# Reading a nanobody interface, mutation by mutation

The target is a protein with a CBF/NF-Y/archaeal histone domain. The site is a largely helical surface that mixes hydrophobic and charged side chains.

Target sequence: MYHDNSPSPRNPSNIQEREMIPIKLTDRLLPIANISKIMKKPIPPSAKISKDAKEIMQKAGSEFIAIVTCVAKEICASENRKTIVGEDLIRAMESLGMPQYADLTRKYFVKYKEGLQHPRNRRN

Starting nanobody: QVQLQESGGGLVQAGGSLRLSCAASGSTDSILFMGWYRQAPGKQRELVAVIGRLFIAYADSVKGRFTISRDNAKNTVYLQMDSLRPEDTAVYYCNALVSSGGAERYWGQGTQVTVSS

Predicted structure:
């Protein structure tokens, strides 16, 4: 027996990997540099964004993604599927009381899918 | 390891109010967000409300009638339910998503809410 880790038959989501390090809260955050790049797009190049502003947006954005994904996972599981698709995320936003945001996201998703069927060279 | 204990369910007339409580214990520092789901007889469990550190959201069917809140000192989440309707009748489950291992969700045992006409 290679593993000292006993299986957990009562909780299948409780993985047998005894050496798995719990995911730290910082491990679930979007990289601050990527958040900063997004935040800088709508402001003049001479404007600055404070460290605290970047951190709050990082945490808020990361939490939003986690919540929407968790809800989308429930939708996916209820349909006996293992892979979350974009429609699951949009439906999750509807379930979370954001139907206007979900509608806008759906319109984008339709255009995005049309672009995949008519591939465009995005290289410059 | 998080344990959730719900309380506050009961029987109430339409138009009435109830307040549900969910006390969390154990490794509560690992909780990413908490929420309430409900399941009516013969229906799928559905999201009611969710609260994180920076985010609160509600299902459209309860917006304006239900308010989720948290007392961090007590590690307790509340669901204030006002203007209750018979269609709100369900078992209400508290839920917590915990940071270790991704899919580690903890559920309470549920509390029955019955709204009579």

All structures and binding effects here are predicted by computation, not measured in a laboratory. Residues are numbered sequentially along each chain, without an antibody scheme. Each candidate is compared with the parent sequence, the best binder so far.

## G52N and L54K

Q: In the binder's CDR2, Gly52 grazes target Glu63, while Leu54 rests against target Ile56, Lys59 and Ala60. What happens with asparagine and lysine in their places?

A: The modelled interface deteriorates, and both mutations are dropped. No reliable pose emerges. Lysine may sit poorly beside target Lys59, but either mutation could be responsible.

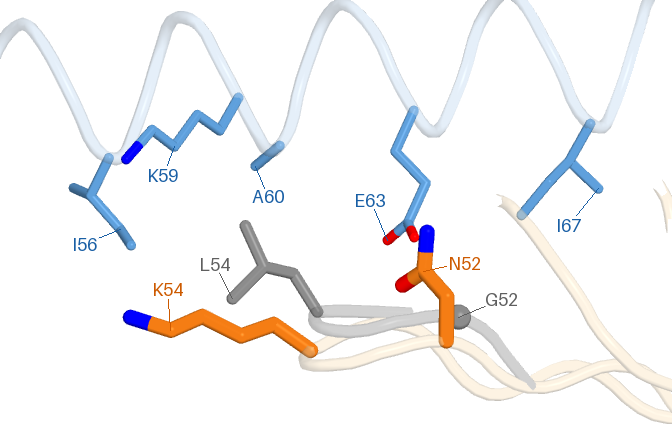
L54K and G52N, overlaid on the parent's pose (old side chains gray, new orange), with target Ile56, Lys59, Ala60 and Glu63 in blue. Dashes in these pictures mark polar contacts in a single prediction; the description keeps to bonds found in a majority of the models.

## L54I and V98I

Q: Binder Leu54 also hydrogen-bonds to target Glu63 through its backbone, whereas Val98 in CDR3 has no lasting contact. What if both become isoleucine?

A: The modelled interface improves, and both carry forward. Ile54 keeps target Lys59, Ala60 and Glu63 but leaves Ile56. The binder shifts, bringing framework Tyr37 onto target Glu74 and Leu47 onto target Ser95. This reseating may explain the gain, though neither mutation is isolated.

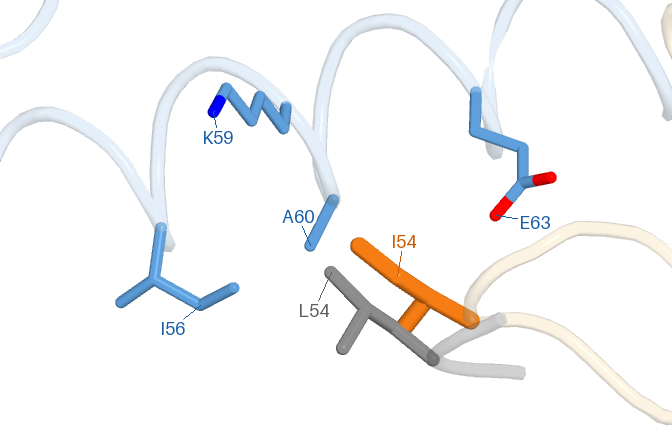
L54I beside target Ile56, Lys59, Ala60 and Glu63.

## G52D, R53F and S100N

Q: Binder Gly52 skims target Glu63, Arg53 touches target Leu25 and bonds to Glu63 through its backbone, and Ser100 lacks a steady partner. How do aspartate, phenylalanine and asparagine fare?

A: The modelled interface deteriorates sharply, leaving no trustworthy pose. Adding an acid and removing a positive charge near Glu63 plausibly creates repulsion.

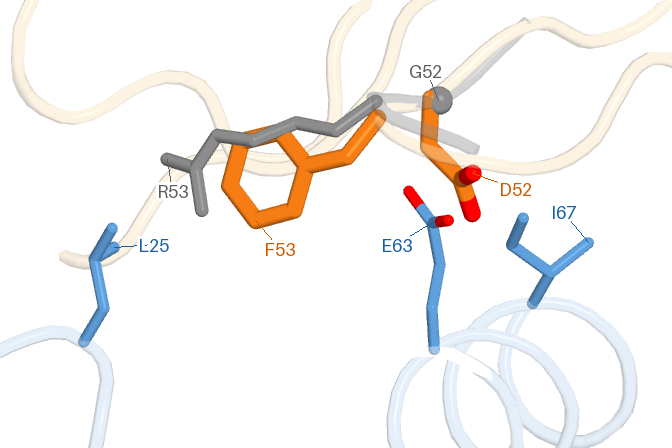
R53F and G52D, overlaid on the parent's pose, with target Leu25, Glu63 and Ile67.

## A57F

Q: Ala57 in CDR2 touches only target Leu96. What does a much larger side chain do here?

A: It improves the modelled interface and joins the parent sequence. Phe57 reaches target Phe64, Ile67, Leu96 and Met98, and binder Val50 now meets Leu96 too. The ring probably fills hydrophobic space that alanine leaves empty.

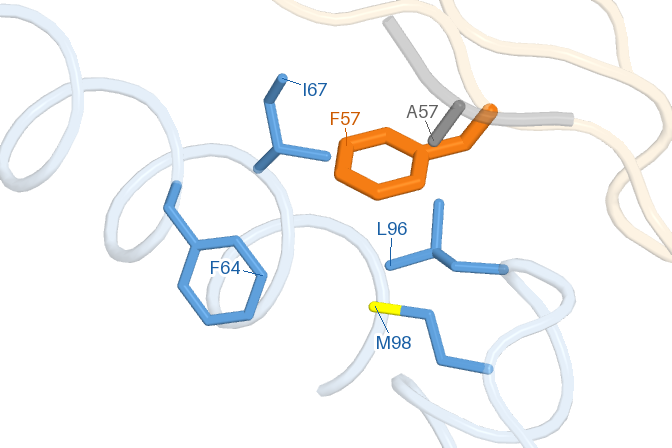
A57F among target Phe64, Ile67, Leu96 and Met98.

## F55L and A59K

Q: In CDR2, Phe55 lies against target Ala60, Glu63 and Phe64, and Ala59 brushes target Ser95. What follows from leucine and lysine?

A: The modelled interface holds steady, and the parent sequence stays. Leu55 keeps the same partners and the backbone bond to Glu63, suggesting that the ring is dispensable. Lys59 remains peripheral.

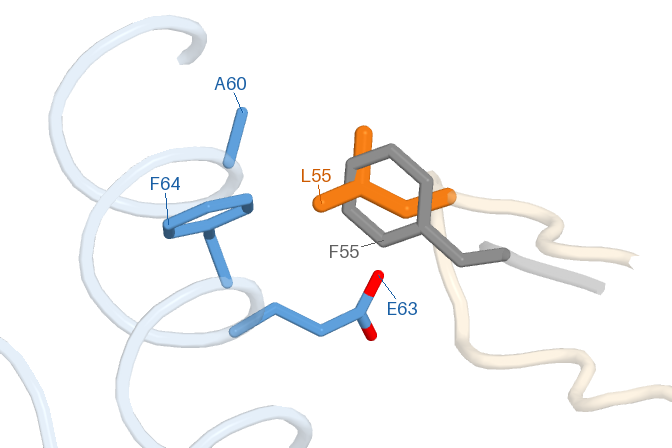
F55L against target Ala60, Glu63 and Phe64.

## I54H

Q: Binder Ile54 sits on target Lys59 and Ala60. Can histidine take its place?

A: This one mutation makes the modelled interface deteriorate severely, with no dependable pose. A polar ring probably substitutes poorly for an aliphatic group against alanine and the hydrocarbon stem of lysine.

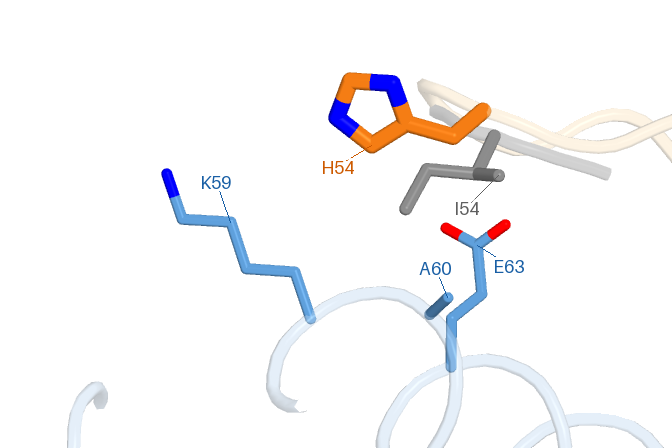
I54H, overlaid on the parent's pose, with target Lys59, Ala60 and Glu63.

## F33W and G101E

Q: Phe33 in CDR1 covers target Ala66, Ile67 and Cys70, while Gly101 in CDR3 has no regular contact. What do tryptophan and glutamate bring?

A: The modelled interface deteriorates greatly. Trp33 loses Ala66, and binder Trp107 loses its contact with target Glu74. The larger ring may displace the binder, although Glu101, still unengaged, could contribute.

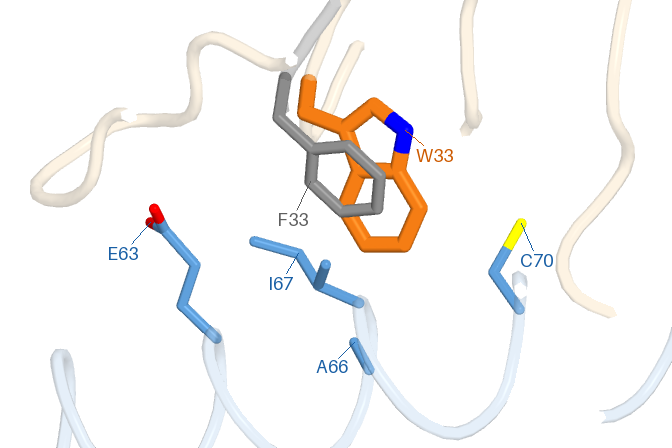
F33W near target Glu63, Ala66, Ile67 and Cys70.

## F55L, A59K and G101N

Q: Binder Phe55 contacts target Ala60, Glu63 and Phe64, Ala59 skims target Ser95, and Gly101 is unengaged. What if G101N accompanies the earlier pair?

A: The modelled interface is essentially unchanged, so nothing carries forward. Leu55 again preserves the local contacts. Binder Tyr37 and Trp107 slip off target Glu74, suggesting that those contacts are not decisive.

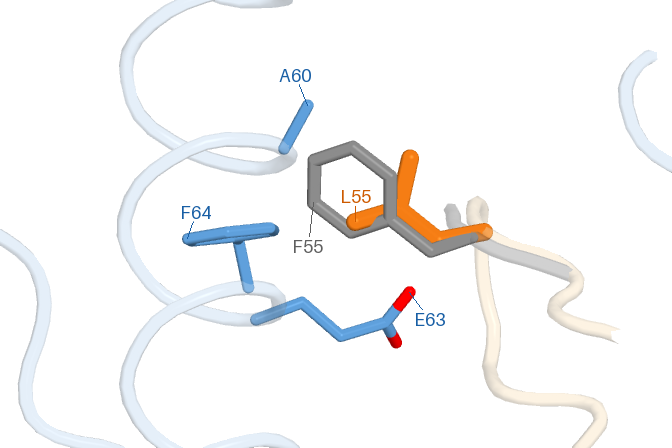
F55L with target Ala60, Glu63 and Phe64, the parent overlaid on the new pose.

## L32P, F55L and N95I

Q: Leu32 in CDR1 grazes target Glu63, Phe55 meets target Ala60, Glu63 and Phe64, and Asn95 in CDR3 has no steady partner. How does this combination fare?

A: The modelled interface improves, and all three mutations enter the parent sequence. Leu55 retains its partners, and binder Phe33 gains Glu63. Neither Pro32 nor Ile95 steadily touches the target. They might influence loop shape, but the contacts do not reveal which mutation helps.

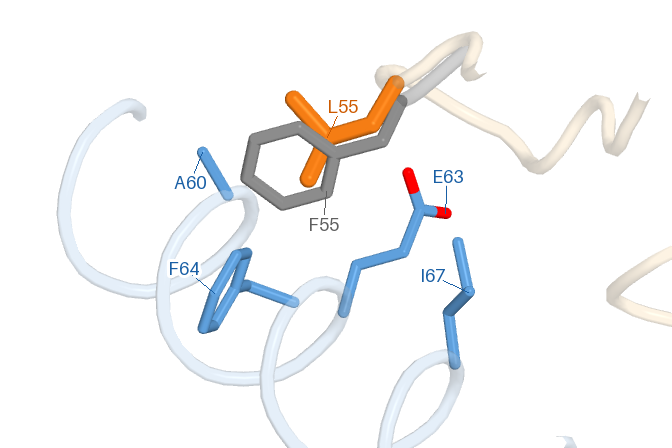
F55L with target Ala60, Glu63, Phe64 and Ile67, the previous parent overlaid on the new pose.

## R105D

Q: Arg105 in CDR3 forms a salt bridge with target Glu74. What does reversing its charge do?

A: The modelled interface deteriorates steeply. Asp105 pairs with target Lys73 but lies close to Glu74, which binder Trp107 no longer touches. Repulsion between the acids likely outweighs the new bridge.

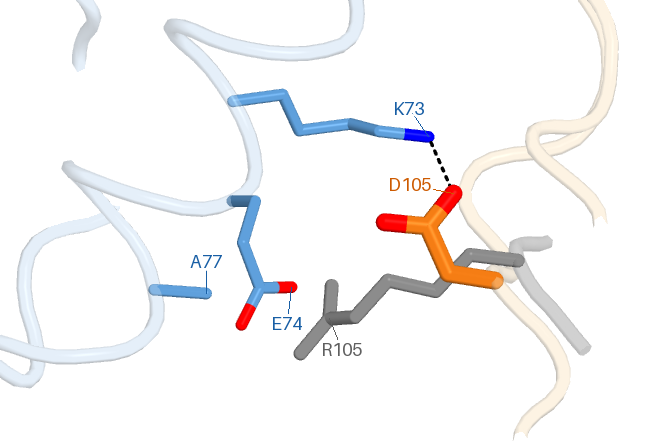
R105D near target Lys73, Glu74 and Ala77.

## R105K

Q: What if binder Arg105, the partner of target Glu74, becomes lysine?

A: The modelled interface stays level, and arginine is retained. Lys105 preserves the salt bridge, consistent with their shared charge, though binder Phe33 leaves target Glu63.

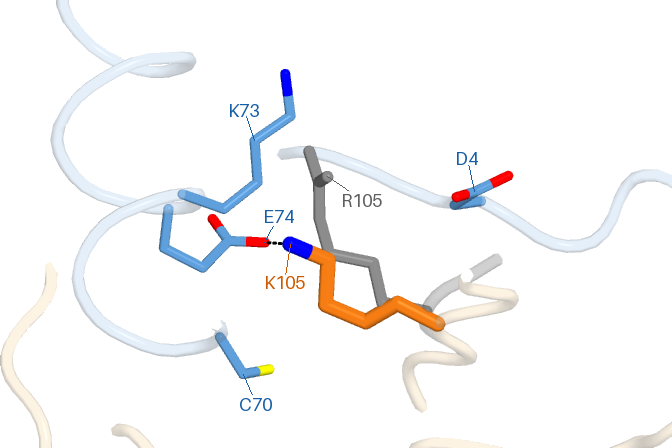
R105K with target Cys70, Lys73 and Glu74, the parent overlaid on the new pose.

## I31F, S100R and R105Q

Q: Binder Ile31 and Ser100 lack stable contacts, while Arg105 pairs with target Glu74. What comes of phenylalanine, arginine and glutamine, respectively?

A: The modelled interface is comparable, and the parent sequence stands. Phe31 and Arg100 stay unengaged. Gln105 touches target Cys70 and hydrogen-bonds to Lys73, perhaps offsetting the lost bridge.

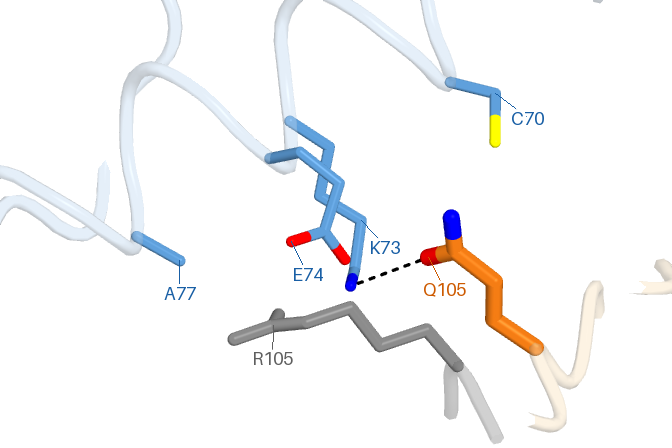
R105Q beside target Cys70, Lys73, Glu74 and Ala77.

## I54W, L55I and A103Y

Q: Binder Ile54 and Leu55 together cover target Lys59, Ala60, Glu63 and Phe64, and Ala103 brushes target Lys73. How do tryptophan, isoleucine and tyrosine compare?

A: The modelled interface deteriorates markedly. Trp54 reaches target Ile15 and Ile55 reaches target Ile67, but both lose Ala60, and Tyr103 finds no partner. Tryptophan may be too bulky here, though its effect is not isolated.

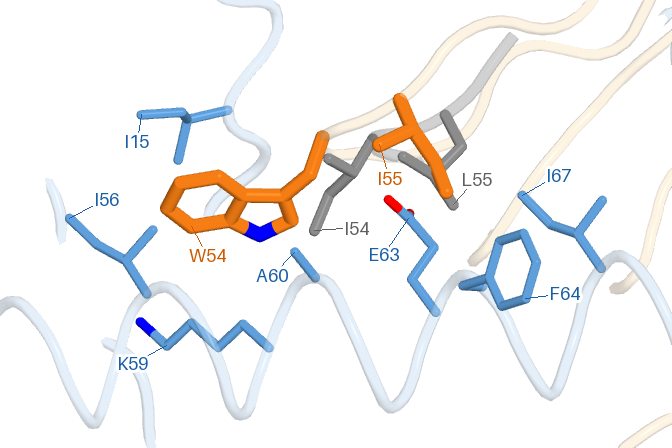
I54W and L55I with target Ile15, Lys59, Ala60, Glu63, Phe64 and Ile67.

## I54G, F57I and R105Y

Q: Binder Ile54 meets target Lys59 and Ala60, Phe57 occupies the patch around target Leu96, and Arg105 bridges to target Glu74. What if they become glycine, isoleucine and tyrosine?

A: The modelled interface deteriorates heavily, and no credible pose remains. Shrinking two hydrophobic side chains probably costs packing, but the three effects cannot be separated.

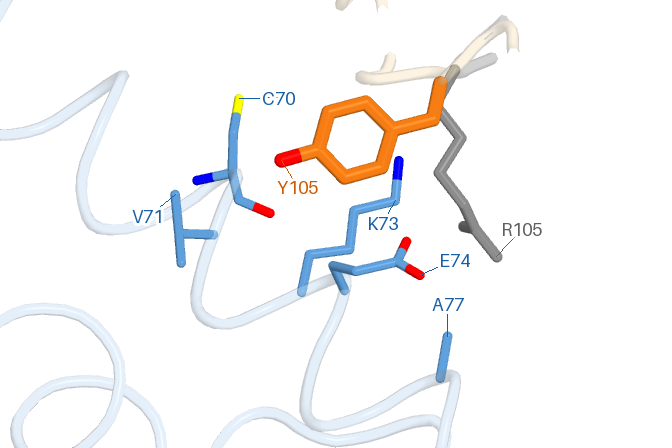
R105Y, overlaid on the parent's pose, with target Cys70, Lys73 and Glu74.

## R105Q

Q: Binder Arg105 pairs with target Glu74. What does glutamine do on its own?

A: It leaves the modelled interface about as good as before and is not adopted. Gln105 only grazes target Cys70 and Lys73, so the salt bridge appears dispensable even without a replacement hydrogen bond.

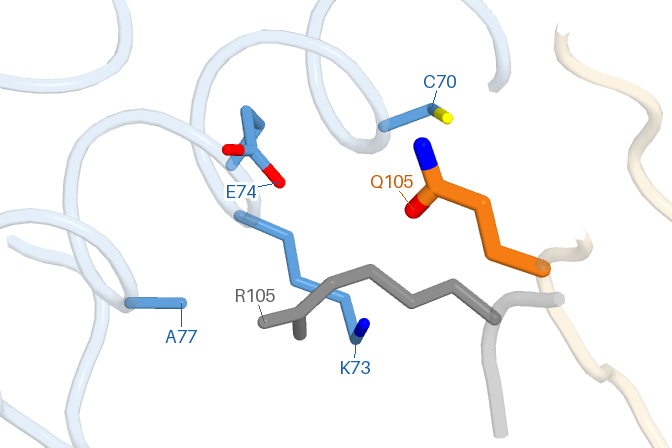
R105Q near target Cys70, Lys73, Glu74 and Ala77.

## L55I, F57G and Y58K

Q: Binder Leu55 contacts target Ala60, Glu63 and Phe64; Phe57 spans target Phe64, Ile67, Leu96 and Met98; and Tyr58 skims target Leu96 and Gly97. What do these CDR2 mutations produce?

A: The modelled interface deteriorates substantially. Ile55 trades Ala60 for Ile67, Gly57 hardly reaches Leu96, and binder Val50 loses Ile67 and Leu96. Lys58 bonds backbone to backbone with Leu96 and Gly97, apparently too little to replace the lost packing.

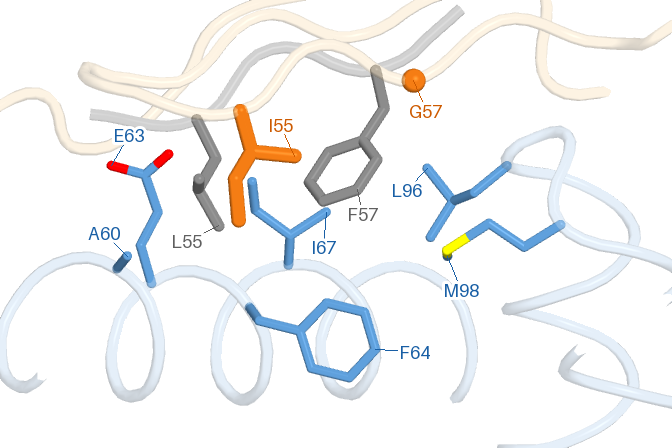
L55I and F57G with target Ala60, Phe64, Ile67, Leu96 and Met98.

## What the target wants

The best design carries L32P, L54I, F55L, A57F, N95I and V98I. Its modelled interface improves greatly on the starting one and is predicted with moderate confidence.

Final nanobody: QVQLQESGGGLVQAGGSLRLSCAASGSTDSIPFMGWYRQAPGKQRELVAVIGRILIFYADSVKGRFTISRDNAKNTVYLQMDSLRPEDTAVYYCIALISSGGAERYWGQGTQVTVSS

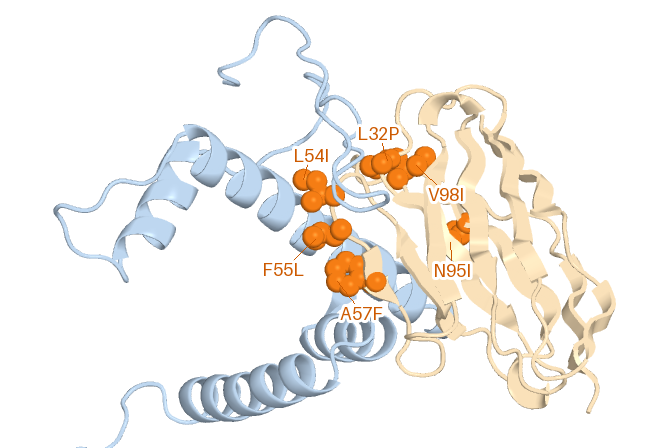
The final complex, with the target pale blue, the binder pale orange and mutated side chains as orange spheres.

The predictions favor a hydrophobic CDR2: isoleucine at 54 against target Lys59 and Ala60, leucine or phenylalanine at 55, and phenylalanine at 57 against target Phe64, Ile67, Leu96 and Met98. The backbone of binder residues 53 to 55 hydrogen-bonds to target Glu63, while binder Phe33, Leu47 and Val50 extend the packing. Binder position 105 accepts arginine, lysine or glutamine.

They disfavor histidine at binder position 54 and aspartate at 105, beside target Glu74. Less certainly, because these come bundled with other mutations, they also argue against aspartate at 52, tryptophan at 33 or 54, lysine at 54, and glycine at 54 or 57.